# Designing a minibinder for a DprA winged helix domain

The target is a DprA winged helix domain-containing protein from a Spirochaetales bacterium.

Target sequence: MELSGTSFPLGSKEARQAVRLVKILKGAKLTTGALGLALECDEATLLPQLIDLELNGVVEYKKGEGWQLRQELSC

Starting minibinder: MKVLHQDTETLEEDGNTVELTIKLDDKGTLILEIYFNGKKTTMSLYELERKTKLSKELMDEIRDVLHDKYKKPIRLIRERNKEEKKKNQ

In silico complex, binder last:
Amino acid sequence: MELSGTSFPLGSKEARQAVRLVKILKGAKLTTGALGLALECDEATLLPQLIDLELNGVVEYKKGEGWQLRQELSC
Amino acid sequence: MKVLHQDTETLEEDGNTVELTIKLDDKGTLILEIYFNGKKTTMSLYELERKTKLSKELMDEIRDVLHDKYKKPIRLIRERNKEEKKKNQ
């Protein structure tokens, strides 16, 4: 896992949201919509955040299943 | 806000019409405007699926449009903006 590879400033809102997303996805697979409900955040706001995390190798999207933490070996 | 990319998709099922306008701005922010049977809604896609009779198949198609069409443009804009910020420091 490469959380240290993110470009988020320490203590920023983006860094805190990334931590929340990682925590909620621990051991789980959730759609963008389910994450929106759980985090009380609009899907349109979450998708770019999730894509930033995907770009940094933290999460991955599986079509038909949703978002999950990237486990180096995936799924 | 400067809109760099915009699409409008119209999906129909069993007499229901979902009009989806997807806007991507120069900061890599995605703005989603949903009209259900001609009426603008503030529901998320998850709420729309739970509160309407739309099939899972249709809702998955909507999500595929978002993910397949916009994932790469969002990534490119955000990568470019990070590079620009470093250069202007």

All structures and binding effects here are computed, and would need experiments to confirm them.

## The binder's two helices

Binder Leu45, in the first helix, rests on target Glu43, while binder Arg78, in the second, forms a salt bridge with target Asp52. Does mutating Leu45 to Lys and Arg78 to Ser leave binding unchanged?

Result: No, predicted binding falls sharply. The candidate has no reliable pose, so neither mutation can be singled out. The starting design remains the incumbent, the best so far.

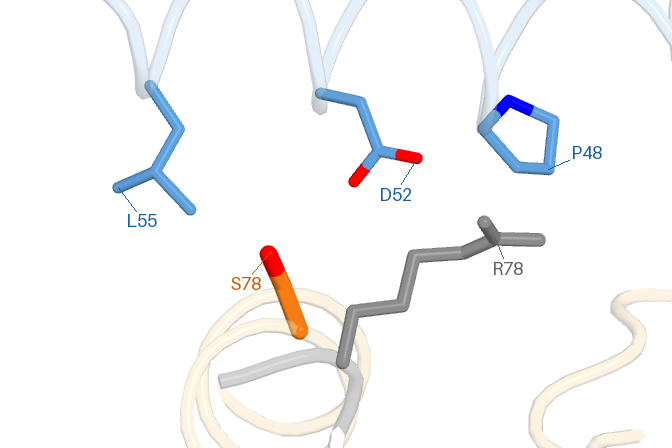
Arg78 to Ser overlaid on the earlier pose, with the old side chain gray, the new one orange, and target Pro48, Asp52 and Leu55 blue. These views use one predicted model apiece and draw its polar contacts as dashes; the description keeps to bonds found in a majority of the models.

Binder His67, in the second helix, lies against target Tyr61 and Trp67. Is binding weaker or stronger with His67 to Tyr?

Result: Stronger, by prediction, and this becomes the incumbent. In a shifted pose, tyrosine keeps both aromatic neighbors, reaches target Ile51 and hydrogen-bonds to target Glu54. A larger ring with a polar tip probably suits this greasy patch with an acidic edge.

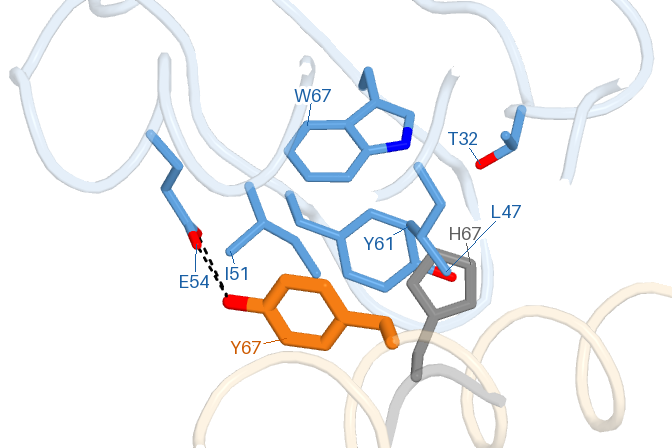
His67 to Tyr among target Ile51, Glu54, Tyr61 and Trp67.

Binder Arg63 pairs with target Glu43. Binder Asp64 hydrogen-bonds to target Tyr61 and the Gly64 backbone. Should Arg63 to Lys with Asp64 to Tyr be avoided?

Result: Yes, predicted binding drops. The lysine only grazes target Glu43, the tyrosine finds no lasting partner, and binder Tyr67 loses its hydrogen bond as the pose moves. These lost polar links may explain the decline.

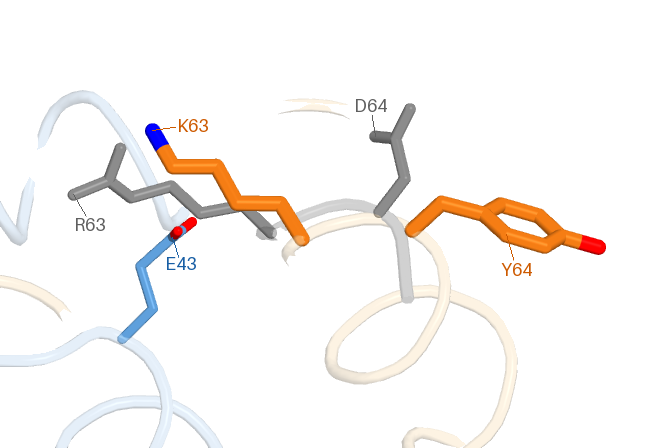
Asp64 to Tyr and Arg63 to Lys with target Glu43, the old binder overlaid on the new pose.

Binder Arg63 bridges to target Glu43, and binder Arg78 now engages target Asp52, Leu55 and Asn56. Are Arg63 to Ile and Arg78 to His worth making?

Result: Not for binding; little change is expected, and the incumbent stays. Isoleucine packs against target Thr32 and Glu43, and histidine against target Asp52. New backbone hydrogen bonds to target Asp42 may offset the lost salt bridges.

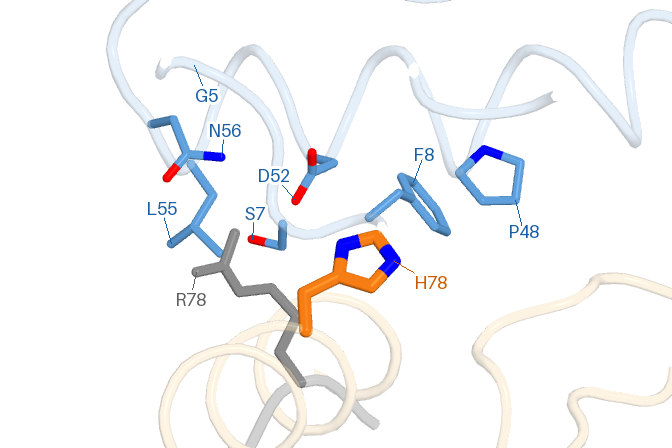
Arg78 to His near target Asp52, Leu55 and Asn56.

Binder Ile74, in the second helix, covers target Pro48 and Ile51. Does Ile74 to Val, together with Arg63 to Leu at the bridge to target Glu43, leave binding unchanged?

Result: No, a large fall is predicted. No dependable pose emerges, so there are no contacts to explain it.

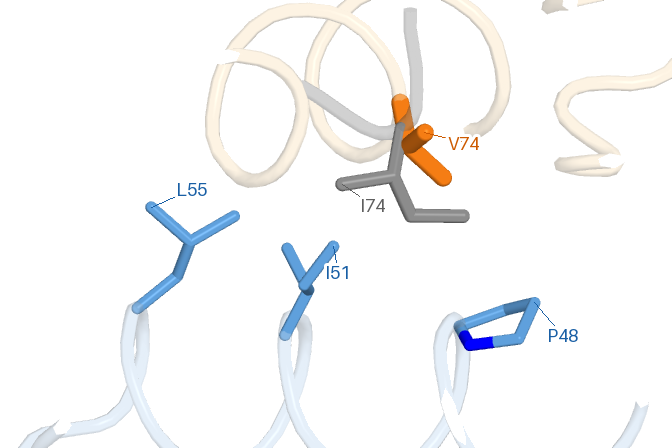
Ile74 to Val overlaid on the earlier pose, near target Pro48, Ile51 and Leu55.

## Along the second helix

Binder Leu66 only brushes target Leu47, and binder Lys71 hardly reaches target Ile51 and Glu54. Is binding weaker or stronger with Leu66 to Phe and Lys71 to Arg?

Result: Weaker, in the model. Arginine gains a salt bridge to target Glu54, while phenylalanine stays marginal. The contacts do not account for the loss.

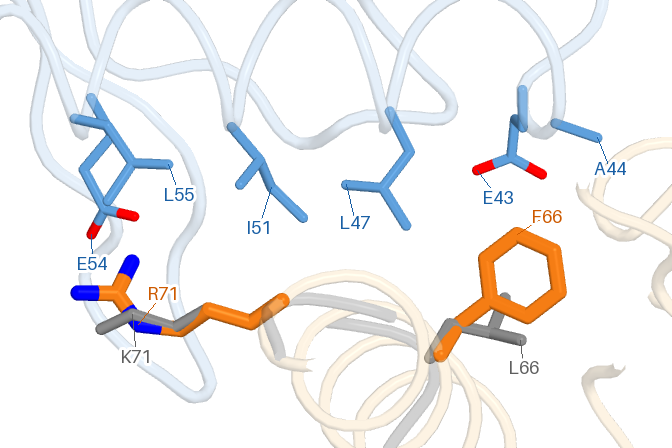
Lys71 to Arg and Leu66 to Phe near target Leu47, Ile51 and Glu54.

Binder Asp60 skims target Thr31 and Gly64, while binder Asp64 holds target Tyr61, Lys63 and Gly64. Should Asp60 to Arg with Asp64 to Ser be avoided?

Result: Yes, computed binding declines. Neither new residue keeps a steady contact, the pose shifts, and binder Tyr67 leaves target Ile51 and Glu54. Asp64 may help hold the helix in place, though it has not been changed alone.

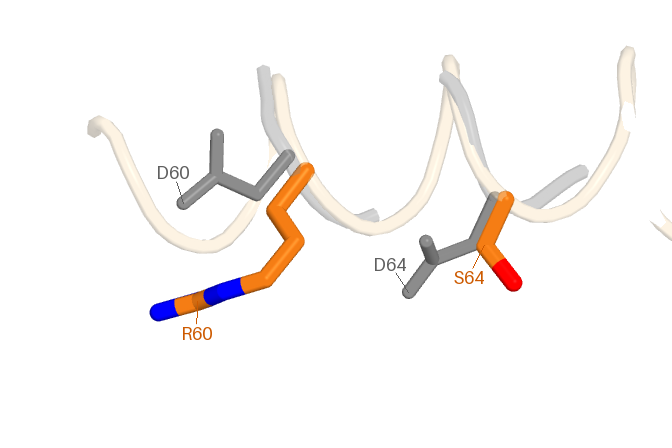
Asp64 to Ser and Asp60 to Arg, the old binder overlaid on the new pose, with no target residue close enough to draw.

## Around target Glu43

Binder Leu45 packs against target Glu43, and binder Arg63 pairs with its charge. Are Leu45 to Ser and Arg63 to Leu worth making?

Result: Probably not; binding is predicted to fall. Serine hydrogen-bonds to target Glu43 and leucine leans on it, but the pose moves and binder Ile74 leaves target Pro48. The new bonds may not repay the lost packing and salt bridge.

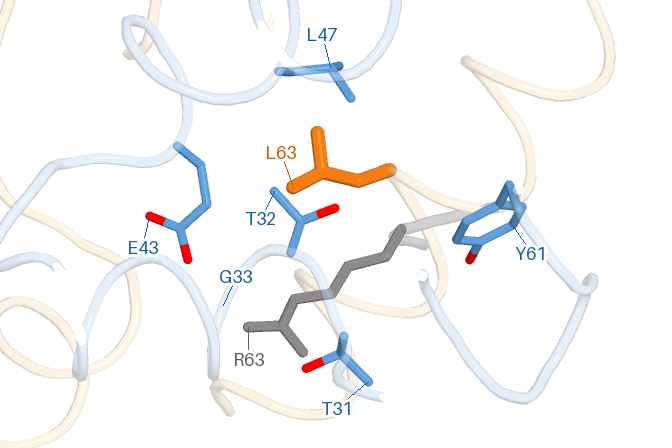
Arg63 to Leu near target Thr32, Gly33 and Glu43.

With target Glu43 beside binder Leu45, does Leu45 to Arg alone leave binding unchanged?

Result: No, predicted binding goes down. Arginine makes a salt bridge with target Glu43 and a hydrogen bond to the target Gly33 backbone. But the binder shifts, and its Asp64 loses hydrogen bonds to target Tyr61 and Gly64. The local gain seems to cost more elsewhere.

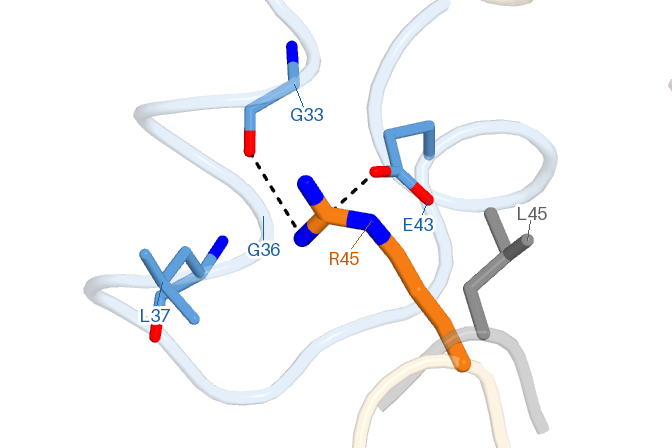
Leu45 to Arg near target Gly33, Leu37 and Glu43, the old binder overlaid on the new pose.

## Target Ile51 and the surrounding surface

Binder Tyr67 spans target Ile51, Glu54, Tyr61 and Trp67, and binder Asp68 pairs with target Lys63. Is binding weaker or stronger with Tyr67 to Leu and Asp68 to Gln?

Result: Weaker, by prediction. In an altered pose, leucine retains only target Tyr61 and glutamine has no steady partner. Losing the ring, its hydroxyl and the neighboring charge probably all matter.

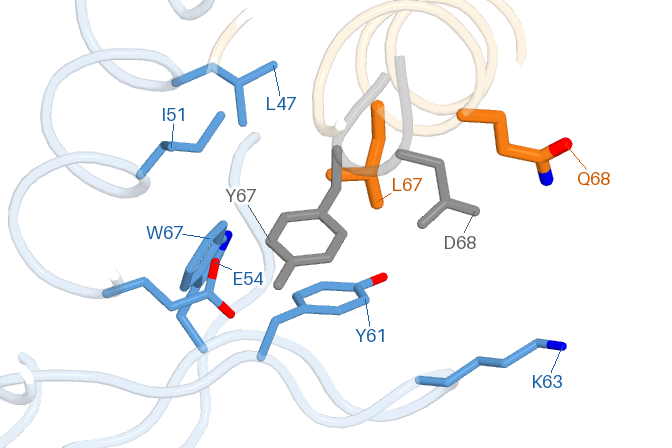
Tyr67 to Leu and Asp68 to Gln near target Ile51, Glu54, Tyr61, Lys63 and Trp67.

Binder Asp68 bridges to target Lys63, and binder Lys71 grazes target Ile51 and Glu54. Should Asp68 to Gln with Lys71 to Glu be avoided?

Result: Yes, modelled binding drops. Glutamine scarcely meets target Lys63. Glutamate packs against target Ile51 but brings its negative charge close to target Glu54, so a lost attraction is probably compounded by repulsion.

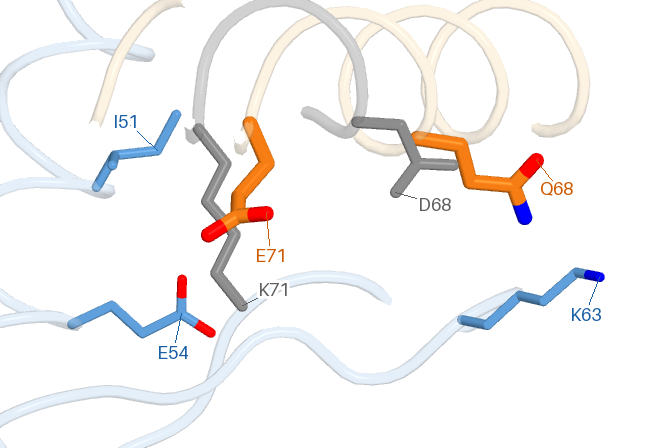
Lys71 to Glu and Asp68 to Gln near target Ile51, Glu54 and Lys63.

Binder Tyr46, in the first helix, makes only glancing contact with target Glu43, while binder Ile74 sits on target Pro48 and Ile51. Are Tyr46 to Trp and Ile74 to Val worth making?

Result: Probably, yes. A large gain is predicted, and this candidate becomes the incumbent. Tryptophan reaches target Leu37, plausibly burying nonpolar surface, while valine keeps isoleucine's partners and adds target Asp52. Valine also appeared in a much poorer candidate, which hints at the importance of Trp46 without isolating it.

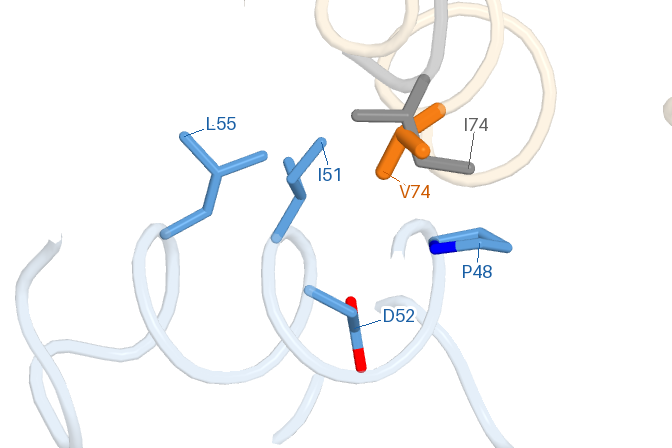
Ile74 to Val near target Pro48, Ile51 and Asp52.

## Target Pro48 and the Tyr61 region

Binder Leu30, on the third strand, packs against target Pro48. Does Leu30 to Val leave binding unchanged?

Result: Yes, about the same binding is predicted, and the incumbent stays. Valine still reaches the proline, so a smaller nonpolar group apparently suffices.

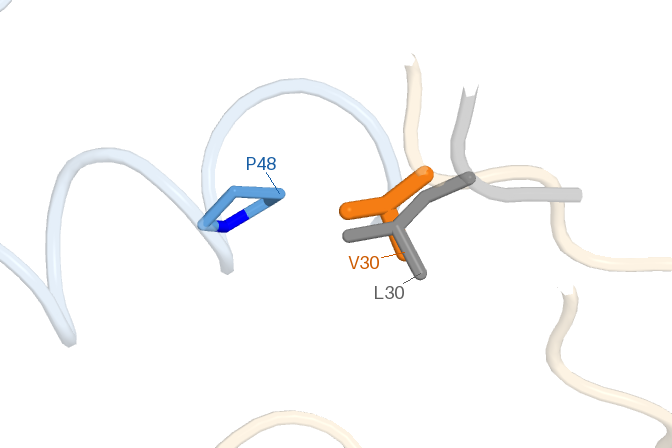
Leu30 to Val beside target Pro48.

Binder Leu30 meets target Pro48, while binder Asp60 only brushes target Gly64. Is binding weaker or stronger with Leu30 to Ile and Asp60 to Gln?

Result: Stronger, in the model, and both mutations join the incumbent. Isoleucine keeps the proline contact. The longer, neutral glutamine hydrogen-bonds to target Tyr61 and packs against target Gly64. Either mutation could be responsible.

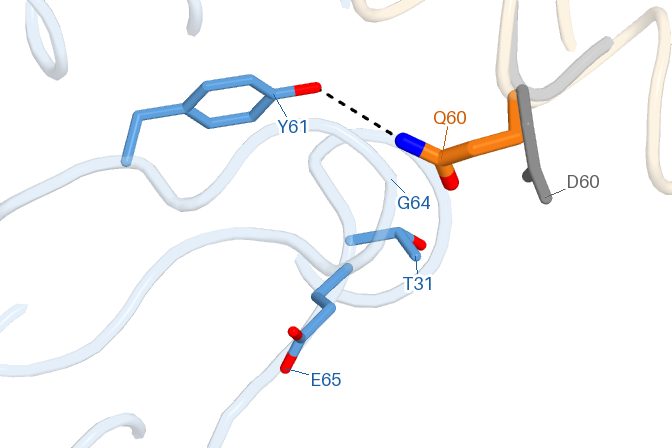
Asp60 to Gln near target Tyr61, Gly64 and Glu65.

Binder Tyr70, in the second helix, covers target Leu47, Pro48 and Ile51, and binder Arg63 still pairs with target Glu43. Should Arg63 to Tyr with Tyr70 to Met be avoided?

Result: Yes, binding is expected to drop. Methionine keeps the same partners, while the new tyrosine trades the salt bridge for packing on target Thr32 and Gly33. Either the lost charge or the lost ring might be the cause.

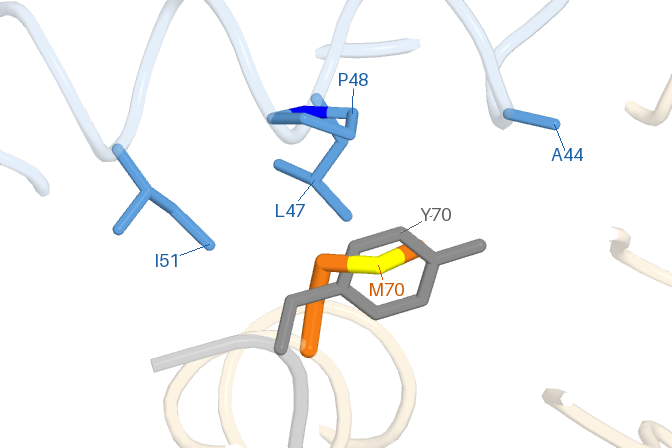
Tyr70 to Met near target Leu47, Pro48 and Ile51.

Is Tyr70 to Met worth making alone, over that same patch of target Leu47, Pro48 and Ile51?

Result: Probably not; predicted binding falls. Here methionine hardly touches the patch, and binder Arg78 loses part of its hold. A broad, rigid ring seems to cover this surface better than a flexible chain.

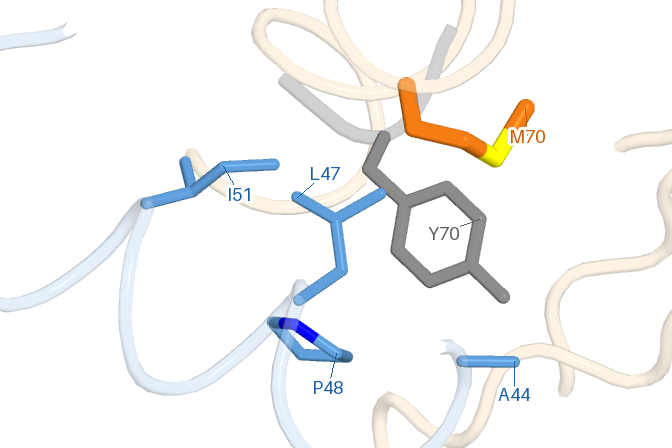
Tyr70 to Met alone, near target Ala44, Leu47, Pro48 and Ile51.

Binder Gln60 hydrogen-bonds to target Tyr61 and rests on target Gly64. Does Gln60 to Ala leave binding unchanged?

Result: Yes, predicted binding is much the same, and the incumbent keeps glutamine. Alanine makes no lasting contact, so glutamine's bond appears dispensable. The earlier gain may instead reflect binder Ile30, or the removal of an acid near target Glu65.

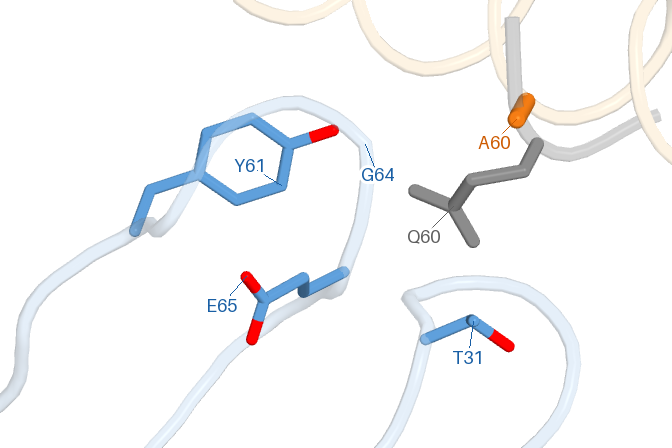
Gln60 to Ala near target Tyr61, Gly64 and Glu65.

## The margins of the interface

Neither binder Thr52, in a loop, nor binder Ile77, in the second helix, steadily touches the target. Is binding weaker or stronger with Thr52 to Ile and Ile77 to Arg?

Result: Much weaker, by prediction. The new isoleucine stays clear of the target, and arginine reaches target Phe8, but binder Gln60 and Asp64 both lose their hydrogen bonds to target Tyr61. The mutations may disturb how the helix sits, though the contacts do not fully explain so large a fall.

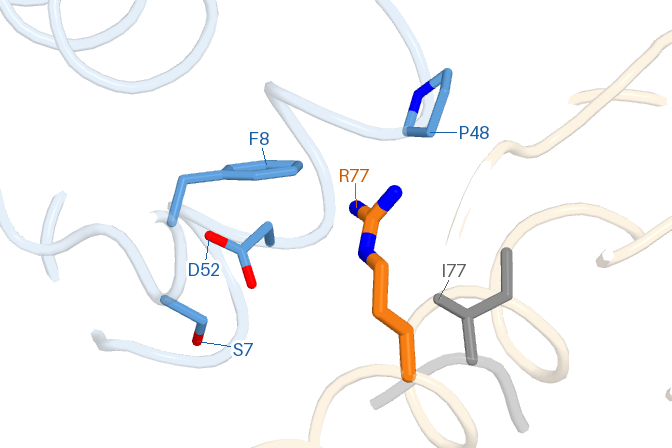
Ile77 to Arg near target Ser7, Phe8, Pro48 and Asp52.

Binder Ile30 touches target Pro48, and binder Asp64 engages target Tyr61, Lys63 and Gly64. Should Ile30 to Trp with Asp64 to Tyr be avoided?

Result: Yes, computed binding drops, and the incumbent stays. Tryptophan gains no new partner, and tyrosine keeps only target Lys63. Aspartate's hydrogen bonds disappear, as does binder Asp68's salt bridge, which probably explains the loss.

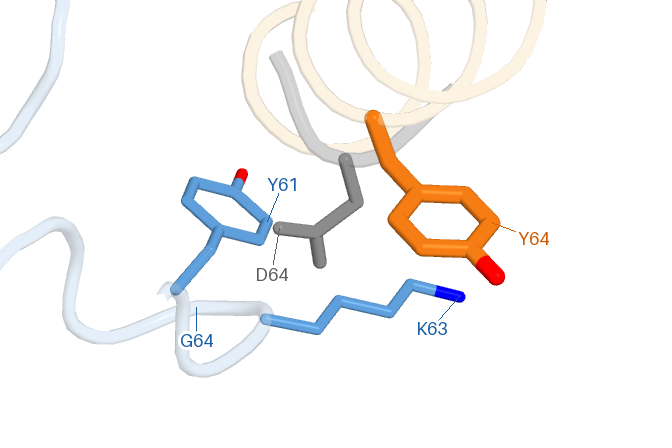
Asp64 to Tyr near target Tyr61, Lys63 and Gly64.

## What this target wants

The best design carries Leu30 to Ile, Tyr46 to Trp, Asp60 to Gln, His67 to Tyr and Ile74 to Val. It has a confidently modelled interface and is predicted to bind far better than the start.

Final minibinder: MKVLHQDTETLEEDGNTVELTIKLDDKGTIILEIYFNGKKTTMSLWELERKTKLSKELMQEIRDVLYDKYKKPVRLIRERNKEEKKKNQ

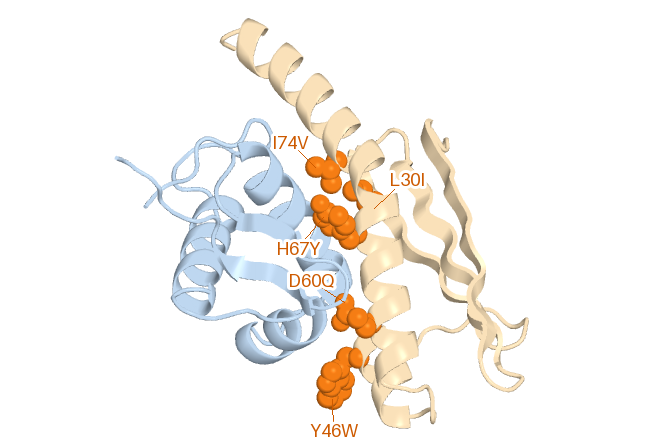
The final complex, with the target pale blue, the binder pale orange and the changed side chains as orange spheres.

The predictions favor an interface carried by the binder's second helix. Binder Tyr70 and Val74 cover the nonpolar patch around target Pro48 and Ile51, while binder Tyr67 meets target Tyr61 and Trp67 and bonds to target Glu54. Nonpolar support comes from binder Trp46 on target Leu37, Leu45 against target Glu43, and a modest aliphatic side chain at binder position 30.

Around this core, they favor acids at binder positions 64 and 68, facing target Tyr61 and Lys63, although both were changed only alongside other mutations. Binder Arg63 and Arg78 complement target Glu43 and Asp52, but can be replaced together at little predicted cost. Binder position 60 accepts glutamine or alanine.

The predictions argue against giving up the rings at binder positions 67 and 70, placing a positive charge at 45 and, less certainly, placing an acid at 71. They also discourage adding a salt bridge at the expense of contacts that already hold the binder in place.